# Tracing side-chain swaps in a nanobody against an XRE-family regulator

The target was a Sphingobacteriaceae transcriptional regulator with an XRE-family helix-turn-helix domain.

Target sequence: MKIVYQSTYQLIGNNIKRLRKEQGLSQEELANRCERIDRSKISDIENAKEDFMLSTLLEVCAALDQELSVVCSLPSPKATHE

Starting nanobody, numbered sequentially along the chain: EVQLVESGGGLVQPGGSLRLSCTASGMSSNLYVMGWYRQAPGNQRELAATIDSFGSIRYADSVKGRFTISRDKNTVYLQMNSLKPEDTAVYYCHLWEFYPSGDVEDYWGQGTQVTVSS

In silico complex, binder last:
């Protein structure tokens, strides 16, 4: 993976990890929802160690029931705070 | 330790301008959203403007066209033009950092008073 793209891969990995944890899924459980993606590949994606194909990312998005745009963007800031 | 240092508040007449600045130190992530919330007495802190590490910008509807947020490295600026009495509030710099662990953290500045009064 080229260093110029590292921030984008880190963003995607962070989002996948956060969304998986929010659903109470282990990496193995998320991998089991995917056709050809094992736990170690989920771990590599989450830690930005994998230069994955777009189809791999789309499969993970589907397994999380999340839009690609959500996985590829920083979360929207809250409109209010207490 | 993350620290946010704000400056630029004050008293201004309606129609006037102010420029706020906020410098973040001790950041440990390349993934963040930074900007300004404001709080008038008796209200919650409301988003005014944000800019993220990719340059994406968001404004509250109440300030669109009058406020401009920009970023230079770890410093964020809020140019406030055409100020109105309803803009009177304490303005807080806010940093929302996204860590490699998947954890997120909010950091707040000390707040700076902006008062728009004749």
């Amino acid at each position: 993976m080229k260093i110029v793209y590292q921030s984008t891969y880190q963003l995607i990995g962070n989002n996948i990890k956060r969304l998986r944890k929010e659903q109470g899924l282990s990496q193995e459980e998320l991998a089991n929802r995917c056709e050809r993606i094992d736990r170690s590949k989920i771990s590599d994606i989450e830690n930005a160690k994998e230069d994955f194909m777009l189809s791999t990312l789309l499969e993970v998005c589907a397994a999380l029931d999340q839009e690609l745009s959500v996985v590829c963007s920083l979360p929207s800031p809250k409109a209010t705070h207490e | 330790e993350v620290q946010l240092v704000e400056s630029g508040g004050g008293l201004v007449q309606p129609g006037g301008s102010l420029r706020l600045s906020c410098t973040a130190s001790g950041m440990s992530s390349n993934l963040y959203v930074m900007g300004w919330y404001r709080q008038a007495p008796g209200n919650q802190r409301e988003l005014a403007a944000t800019i993220d590490s990719f340059g994406s910008i968001r404004y509250a509807d109440s300030v669109k066209g009058r406020f401009t947020i920009s970023r230079d490295k770890n410093t964020v600026y809020l140019q406030m033009n055409s100020l109105k009495p309803e803009d009177t509030a304490v303005y807080y710099c806010h940093l929302w950092e996204f860590y490699p662990s998947g954890d997120v953290e909010d950091y707040w500045g000390q707040g700076t008073q902006v008062t728009v009064s004749s």

Every structure and binding effect described here was computed, not measured.

## Trial 1: Position 50

The first swap was T to K at position 50, in CDR2, where the threonine rested against target P77. The result was a large predicted loss. The variant could not be placed reliably on the target, so its contacts were unknown. A long, charged lysine probably fitted poorly beside the proline ring.

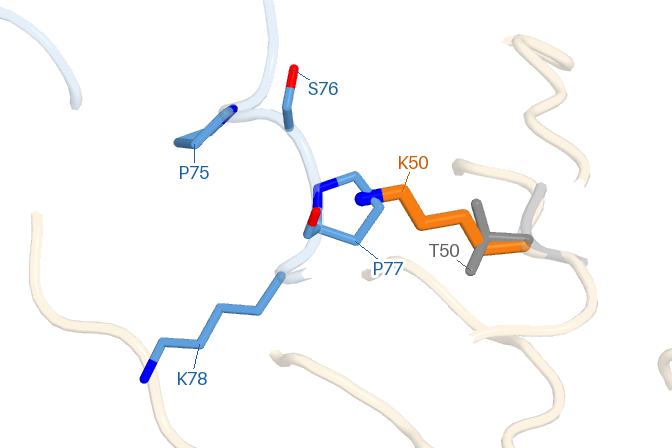
T to K at position 50, overlaid on the earlier pose, with the old side chain gray, the new one orange and target P75 to K78 blue. The close-ups each come from a single predicted structure, whose polar contacts are dashed; the text counts only contacts that most of the models share.

## Trial 2: Positions 58, 98 and 101

This trial combined R to E at position 58, F to Y at 98 and S to F at 101. Binder R58 had hydrogen-bonded to the backbone of target P77, F98 lay against target L74 and P75, and the S101 backbone bonded to target K21.

Together they brought a large predicted loss, with no dependable model of the complex. Glutamate cannot donate arginine's hydrogen bond, but either added bulk could also have been responsible.

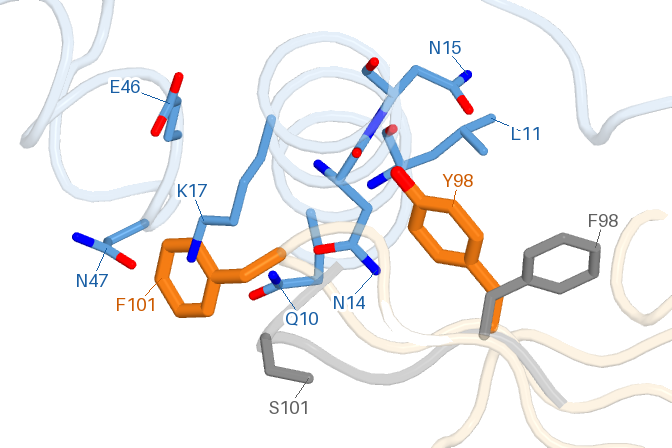
F to Y at 98 and S to F at 101, overlaid on the earlier pose near target Q10, L11, N14, N15 and K17.

## Trial 3: Position 52

D to G at position 52 removed a CDR2 side chain that leaned on target L74. A large predicted loss followed, and the binding arrangement became uncertain. Glycine may have left the leucine less covered or made the loop too flexible.

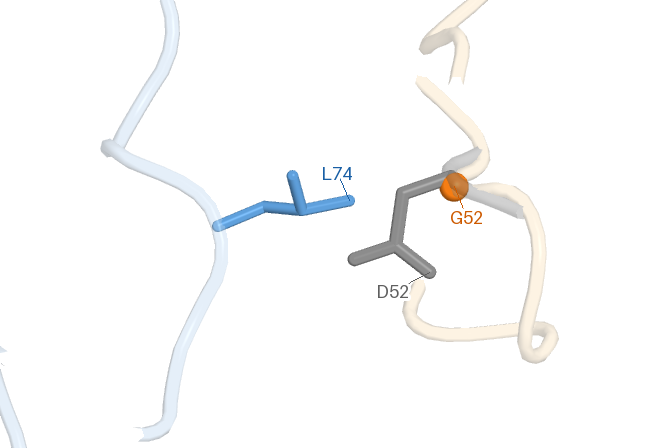
D to G at position 52, overlaid on the earlier pose beside target L74.

## Trial 4: Position 30

In CDR1, N to D at position 30 replaced a residue with no persistent target contact. The prediction was essentially unchanged, and the starting design remained the incumbent. Aspartate found no lasting partner either, which probably explained why the added charge mattered little.

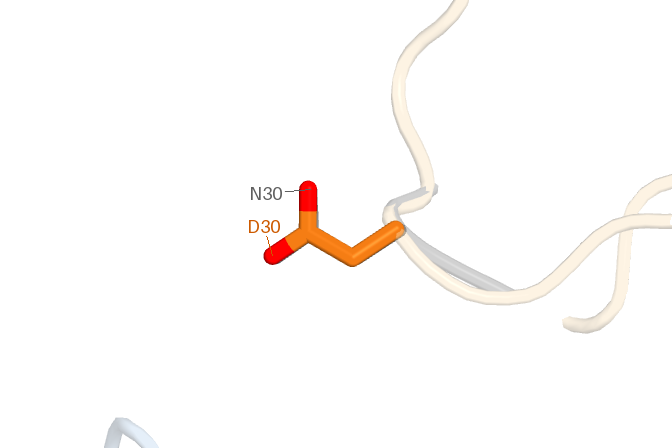
N to D at position 30, with the old binder overlaid on the new pose and no target residue near enough to draw.

## Trial 5: Position 100

The swap was P to S at position 100, in CDR3, where the proline's backbone hydrogen-bonded to target K17. It produced a large predicted gain, and this variant became the incumbent.

Serine kept that bond, and the differences appeared elsewhere. Binder N30 gained hydrogen bonds to target S7 and Q10, and binder Y37 settled against target K78. Binder V33 lost contact with target L74, as did binder L47 and T50 with target P77. Removing proline's backbone constraint may have let the nanobody sit better against the target helix.

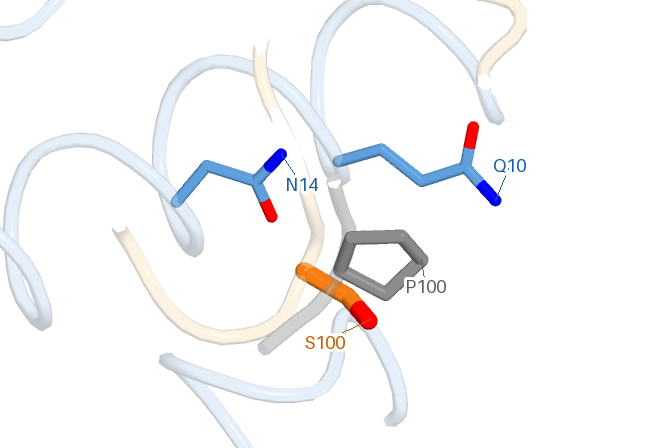
P to S at position 100, with target Q10 and N14.

## Trial 6: Positions 96, 101 and 102

CDR3 received W to Y at position 96, S to E at 101 and G to W at 102. Binder W96 had lain against target P75 and P77, the S101 backbone bonded to target K21, and G102 grazed target N14, K17 and R18. The predicted loss was large.

Y96 touched target P77 and hydrogen-bonded to the P75 backbone. E101 only brushed target Q10 and N14, and W102 had no regular partner. Despite some new contacts elsewhere, binder N30 lost its hydrogen bonds and binder L31 left target Q10. A poorer fit along the helix was a plausible cause, though no swap was isolated.

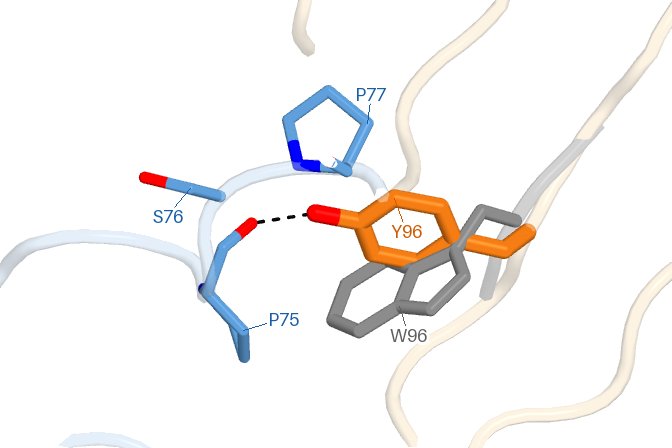
W to Y at position 96 near target P75, S76 and P77, with the old binder overlaid on the new pose.

## Trial 7: Positions 96, 98 and 103

Next came W to L at position 96, F to L at 98 and D to T at 103. Binder W96 had contacted target P75 and P77, while F98 reached target L11, N14, N15, R18, L74 and P75. D103 had no consistent partner. The combination gave a predicted gain, and all three swaps joined S100 in the incumbent.

L96 kept both prolines, L98 retained target N14, L74 and P75, and T103 made no lasting contact. Binder V33 regained target L74, while binder Y37 stopped resting against target K78. The smaller leucines may have fitted together more comfortably, but the credit belonged to the whole set.

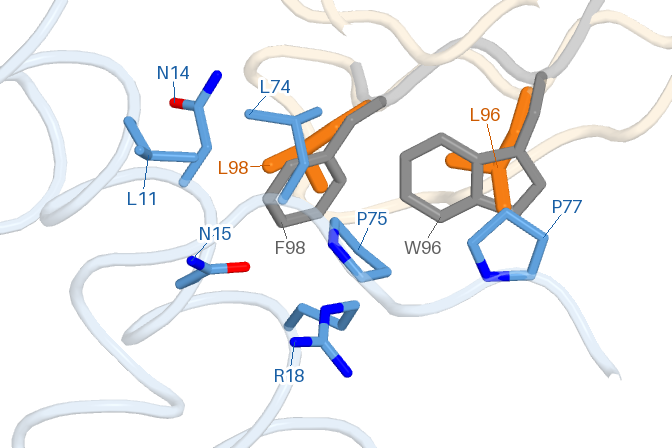
W to L at 96 and F to L at 98, with target L11, N14, N15, R18, L74, P75 and P77.

## Trial 8: Position 96

L to V at position 96 shortened the side chain lying against target P75 and P77. This led to a predicted loss. Valine only skimmed the prolines, and binder Y37 gained target P77 while losing target H81 and its bond to the K78 backbone. Valine apparently lacked the reach of leucine or tryptophan.

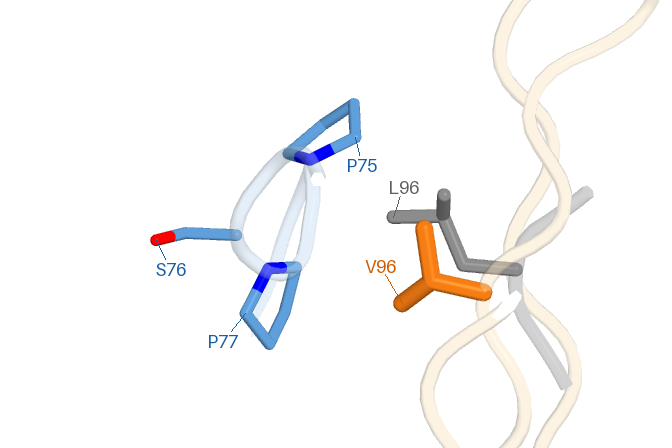
L to V at position 96, with target P75, S76 and P77.

## Trial 9: Position 52

D to E at position 52 lengthened the side chain touching target L74 while keeping its charge. The outcome was a large predicted loss.

Glutamate still met L74, but binder V33 lost target P77, and binder Y37 again traded its K78 bond and H81 contact on the target for P77. Since glycine also fared badly, this position seemed to depend on aspartate's particular size and shape.

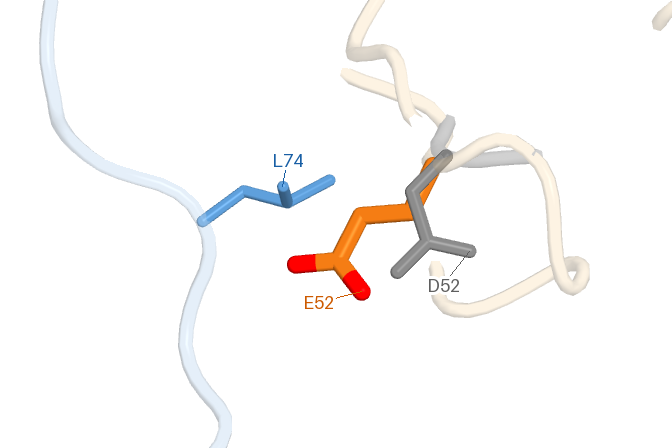
D to E at position 52 beside target L74, with the old binder overlaid on the new pose.

## Trial 10: Positions 53, 99 and 102

The swaps were S to M at position 53, Y to E at 99 and G to T at 102. Binder S53 had brushed target L74, the Y99 backbone bonded to target N14, and G102 skirted target N14, K17 and R18.

They caused a large predicted loss and left no trustworthy complex to inspect. Position 102 may have needed glycine's small size or flexibility, though the other swaps could equally have mattered.

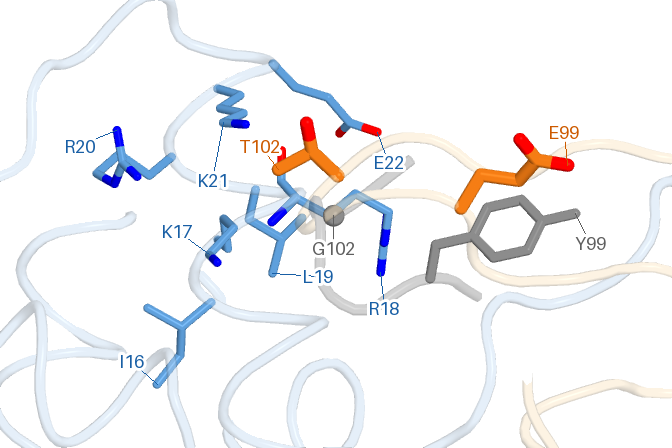
G to T at 102 and Y to E at 99, overlaid on the earlier pose near target I16 to E22.

## Trial 11: Positions 31, 52 and 53

This trial joined L to Y at position 31, D to I at 52 and S to Y at 53. Binder L31 had nestled against target Q10 and L11, while D52 and, faintly, S53 touched target L74.

A large predicted loss resulted, with the nanobody's placement unresolved. The added rings might have crowded the interface, or the aspartate might have been missed.

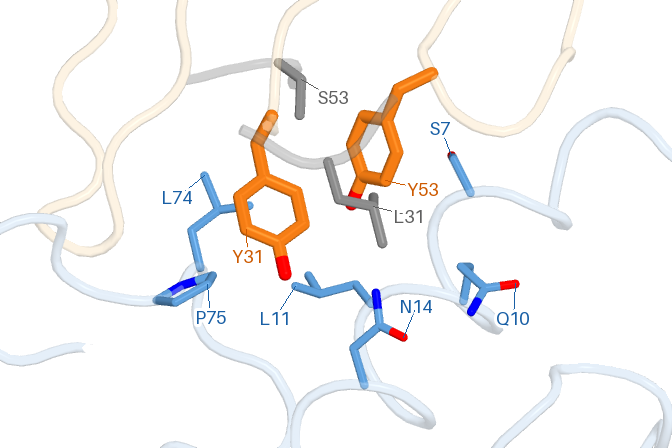
L to Y at 31 and S to Y at 53, with target S7, Q10, L11, N14, L74 and P75.

## Trial 12: Positions 58, 99 and 100

R to H at position 58 accompanied Y to R at 99 and S to R at 100. Binder R58 had lightly touched target S76, and the backbones of Y99 and S100 bonded to target N14 and K17, respectively. The set registered a predicted loss.

Both backbone bonds survived, as such bonds need no particular side chain. H58 had no stable contact. Binder L98 added a backbone bond to target N14 and binder V104 met target P75, but binder N30 lost its bonds to target S7 and Q10, which may have outweighed those additions.

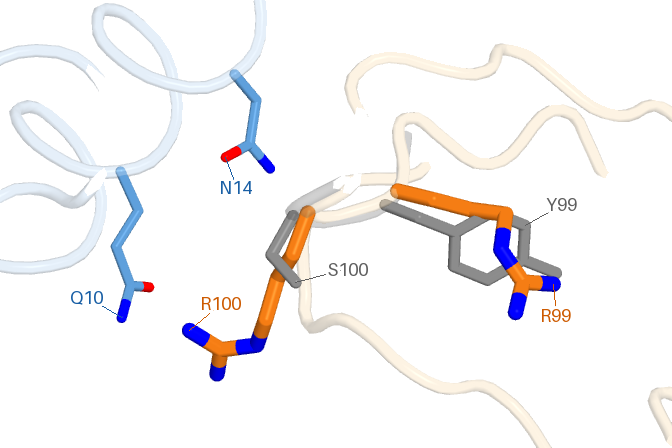
Y to R at 99 and S to R at 100, with target Q10 and N14.

## Trial 13: Position 96

L to E at position 96 put an acid where leucine had met target P75 and P77. The variant showed a large predicted loss, and no reliable bound structure emerged. Proline rings offer a carboxylate no hydrogen-bond donor, so shielding the charge from water there was probably costly.

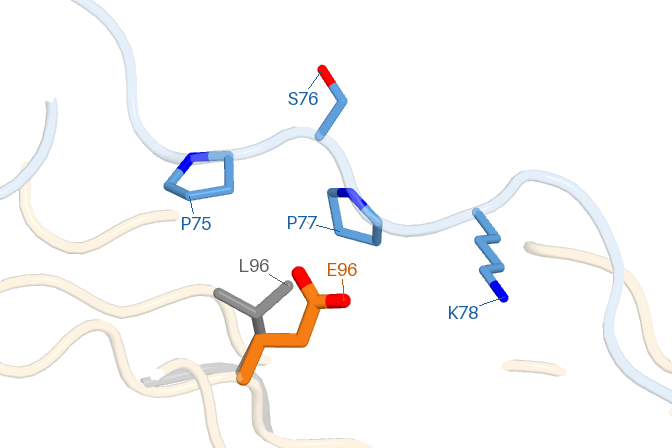
L to E at position 96, overlaid on the earlier pose near target P75 to K78.

## Trial 14: Positions 32, 53 and 54

Here the swaps were Y to L at position 32, S to H at 53 and F to M at 54. Binder Y32 and S53 had only glancing contact with target L74, whereas F54 covered target S7, T8, L11 and L74.

The predicted loss was large, and the new contacts could not be established. Losing the ring that bridged the target's helix and tail was one possible explanation, untested on its own.

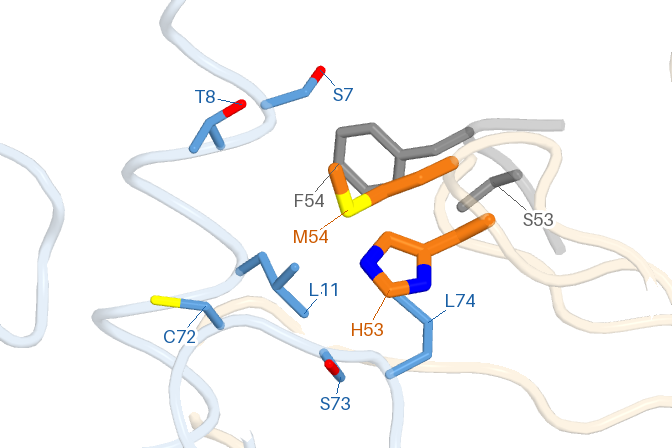
F to M at 54 and S to H at 53, overlaid on the earlier pose near target S7, T8, L11 and L74.

## Trial 15: Position 31

L to S at position 31 changed the CDR1 residue resting on target Q10 and L11. This alone brought a large predicted loss, without a credible placement on the target. A small, polar serine probably could not replace the hydrophobic contact between the two leucines.

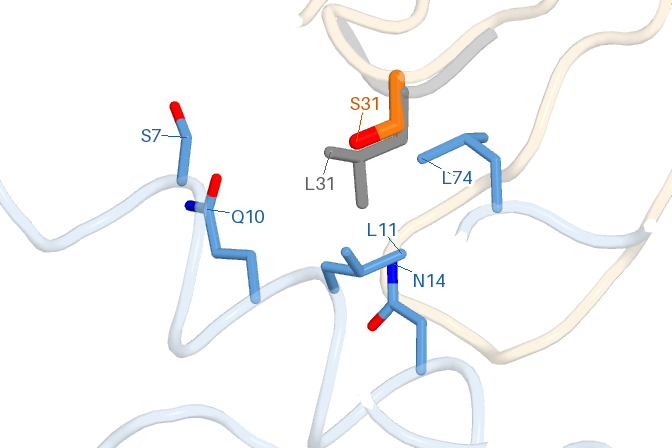
L to S at position 31, overlaid on the earlier pose near target S7, Q10, L11, N14 and L74.

## Trial 16: Positions 30, 50 and 102

The variant carried N to L at position 30, T to L at 50 and G to D at 102. Binder N30 had hydrogen-bonded to target S7 and Q10, T50 just reached target P77, and G102 grazed target N14, K17 and R18.

It suffered a large predicted loss, and its orientation was uncertain. A leucine side chain cannot make asparagine's hydrogen bonds, which may have contributed alongside the other swaps.

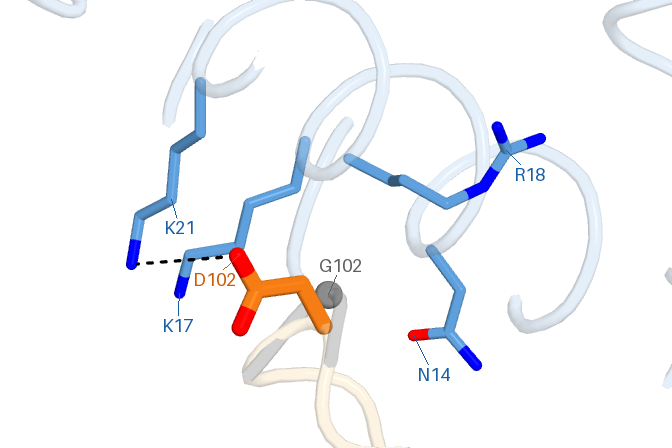
G to D at position 102, with target N14, K17, R18 and K21.

## Trial 17: Positions 52, 58 and 99

D to I at position 52 was combined with R to N at 58 and Y to N at 99. Binder D52 had contacted target L74, R58 brushed target S76, and the Y99 backbone bonded to target N14.

The trial ended in a large predicted loss, with no dependable contacts to read. Earlier single swaps made position 52 a suspect without proving it responsible here.

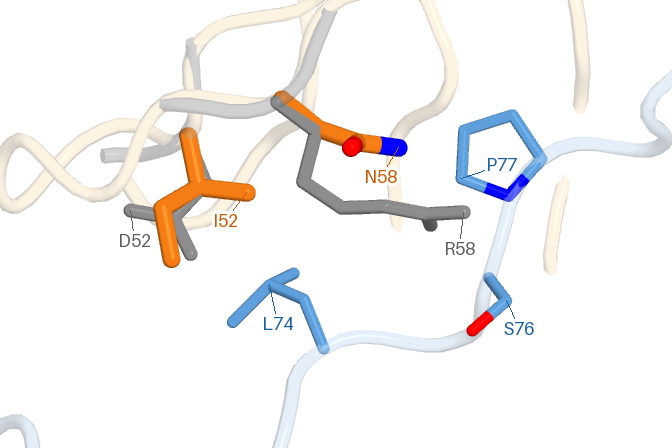
D to I at 52 and R to N at 58, overlaid on the earlier pose near target L74, S76 and P77.

## Trial 18: Position 98

L to F at position 98 restored the original residue where leucine touched target N14, L74 and P75. The reversal gave a large predicted loss and no well-defined complex. Phenylalanine had been accommodated alongside binder W96 and D103, so its effect seemed to depend on the rest of CDR3. The contacts did not reveal why.

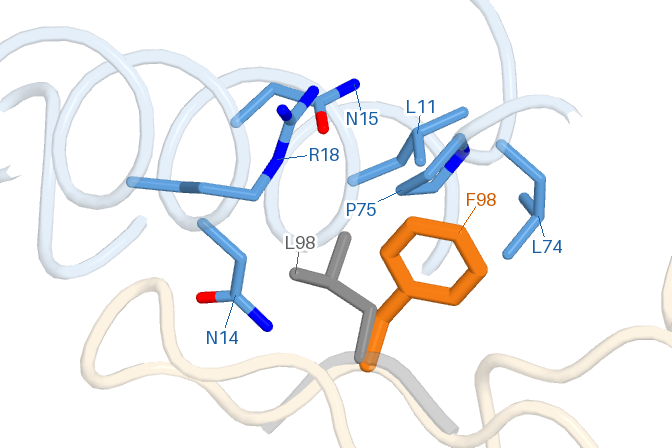
L to F at position 98, overlaid on the earlier pose near target L11, N14, N15, R18, L74 and P75.

## Trial 19: Position 33

V to Y at position 33 enlarged a CDR1 residue tucked against target L74 and P77. There was a large predicted loss.

Tyrosine kept only L74, and the nanobody shifted. Binder Y37, H94 and V104 gained contacts with the target's prolines, but binder N30 lost its hydrogen bonds and binder L31 left target L11. The larger ring probably levered CDR1 away from the helix.

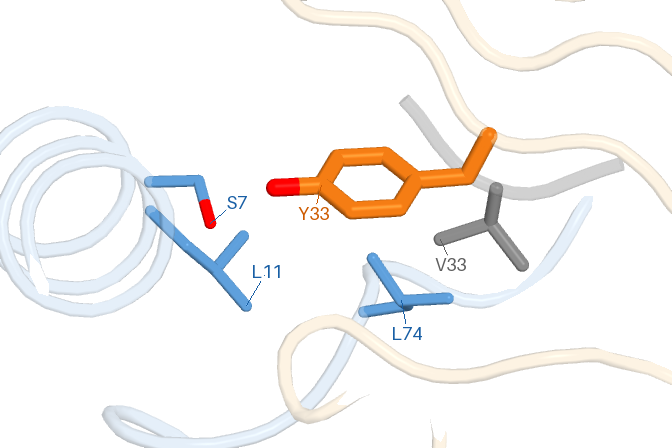
V to Y at position 33 near target S7, L11 and L74, with the old binder overlaid on the new pose.

## What this target wants from a binder

The best design was the incumbent from trial 7, a large predicted gain over the start, with a confidently modelled interface. It carried W to L at position 96, F to L at 98, P to S at 100 and D to T at 103.

Final sequence: EVQLVESGGGLVQPGGSLRLSCTASGMSSNLYVMGWYRQAPGNQRELAATIDSFGSIRYADSVKGRFTISRDKNTVYLQMNSLKPEDTAVYYCHLLELYSSGTVEDYWGQGTQVTVSS

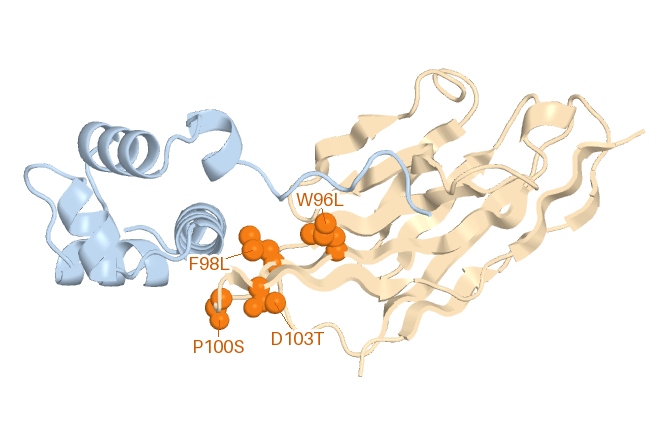
The final complex, with the target pale blue, the binder pale orange and side chains that differ from the start as orange spheres.

The predictions favored a binder that held both the target helix from S7 to K21 and the tail from L74 to E82. Along the helix, they favored a hydrophobic leucine at binder position 31 and serine over proline at 100. The side chain of binder N30 and the backbone of positions 99 to 101 supplied hydrogen bonds, while the nonpolar binder residues F54 and L98 bridged helix and tail.

Around target L74, P75 and P77, the preferred binder residues were closely sized: a compact valine at 33, aspartate at 52, and leucines together at 96 and 98. Binder framework residues Y37, Q44, R45, L47 and W108 held the rest of the tail in the model, though none was varied.

The predictions argued against lysine at 50, glutamate or valine at 96, a bulky ring at 33, serine at 31, shortening or lengthening D52, and restoring F98 alone. Keeping a residue's charge or hydrophobicity did not ensure a good prediction, and the favored side chains appeared to be those that let both parts of the target stay engaged.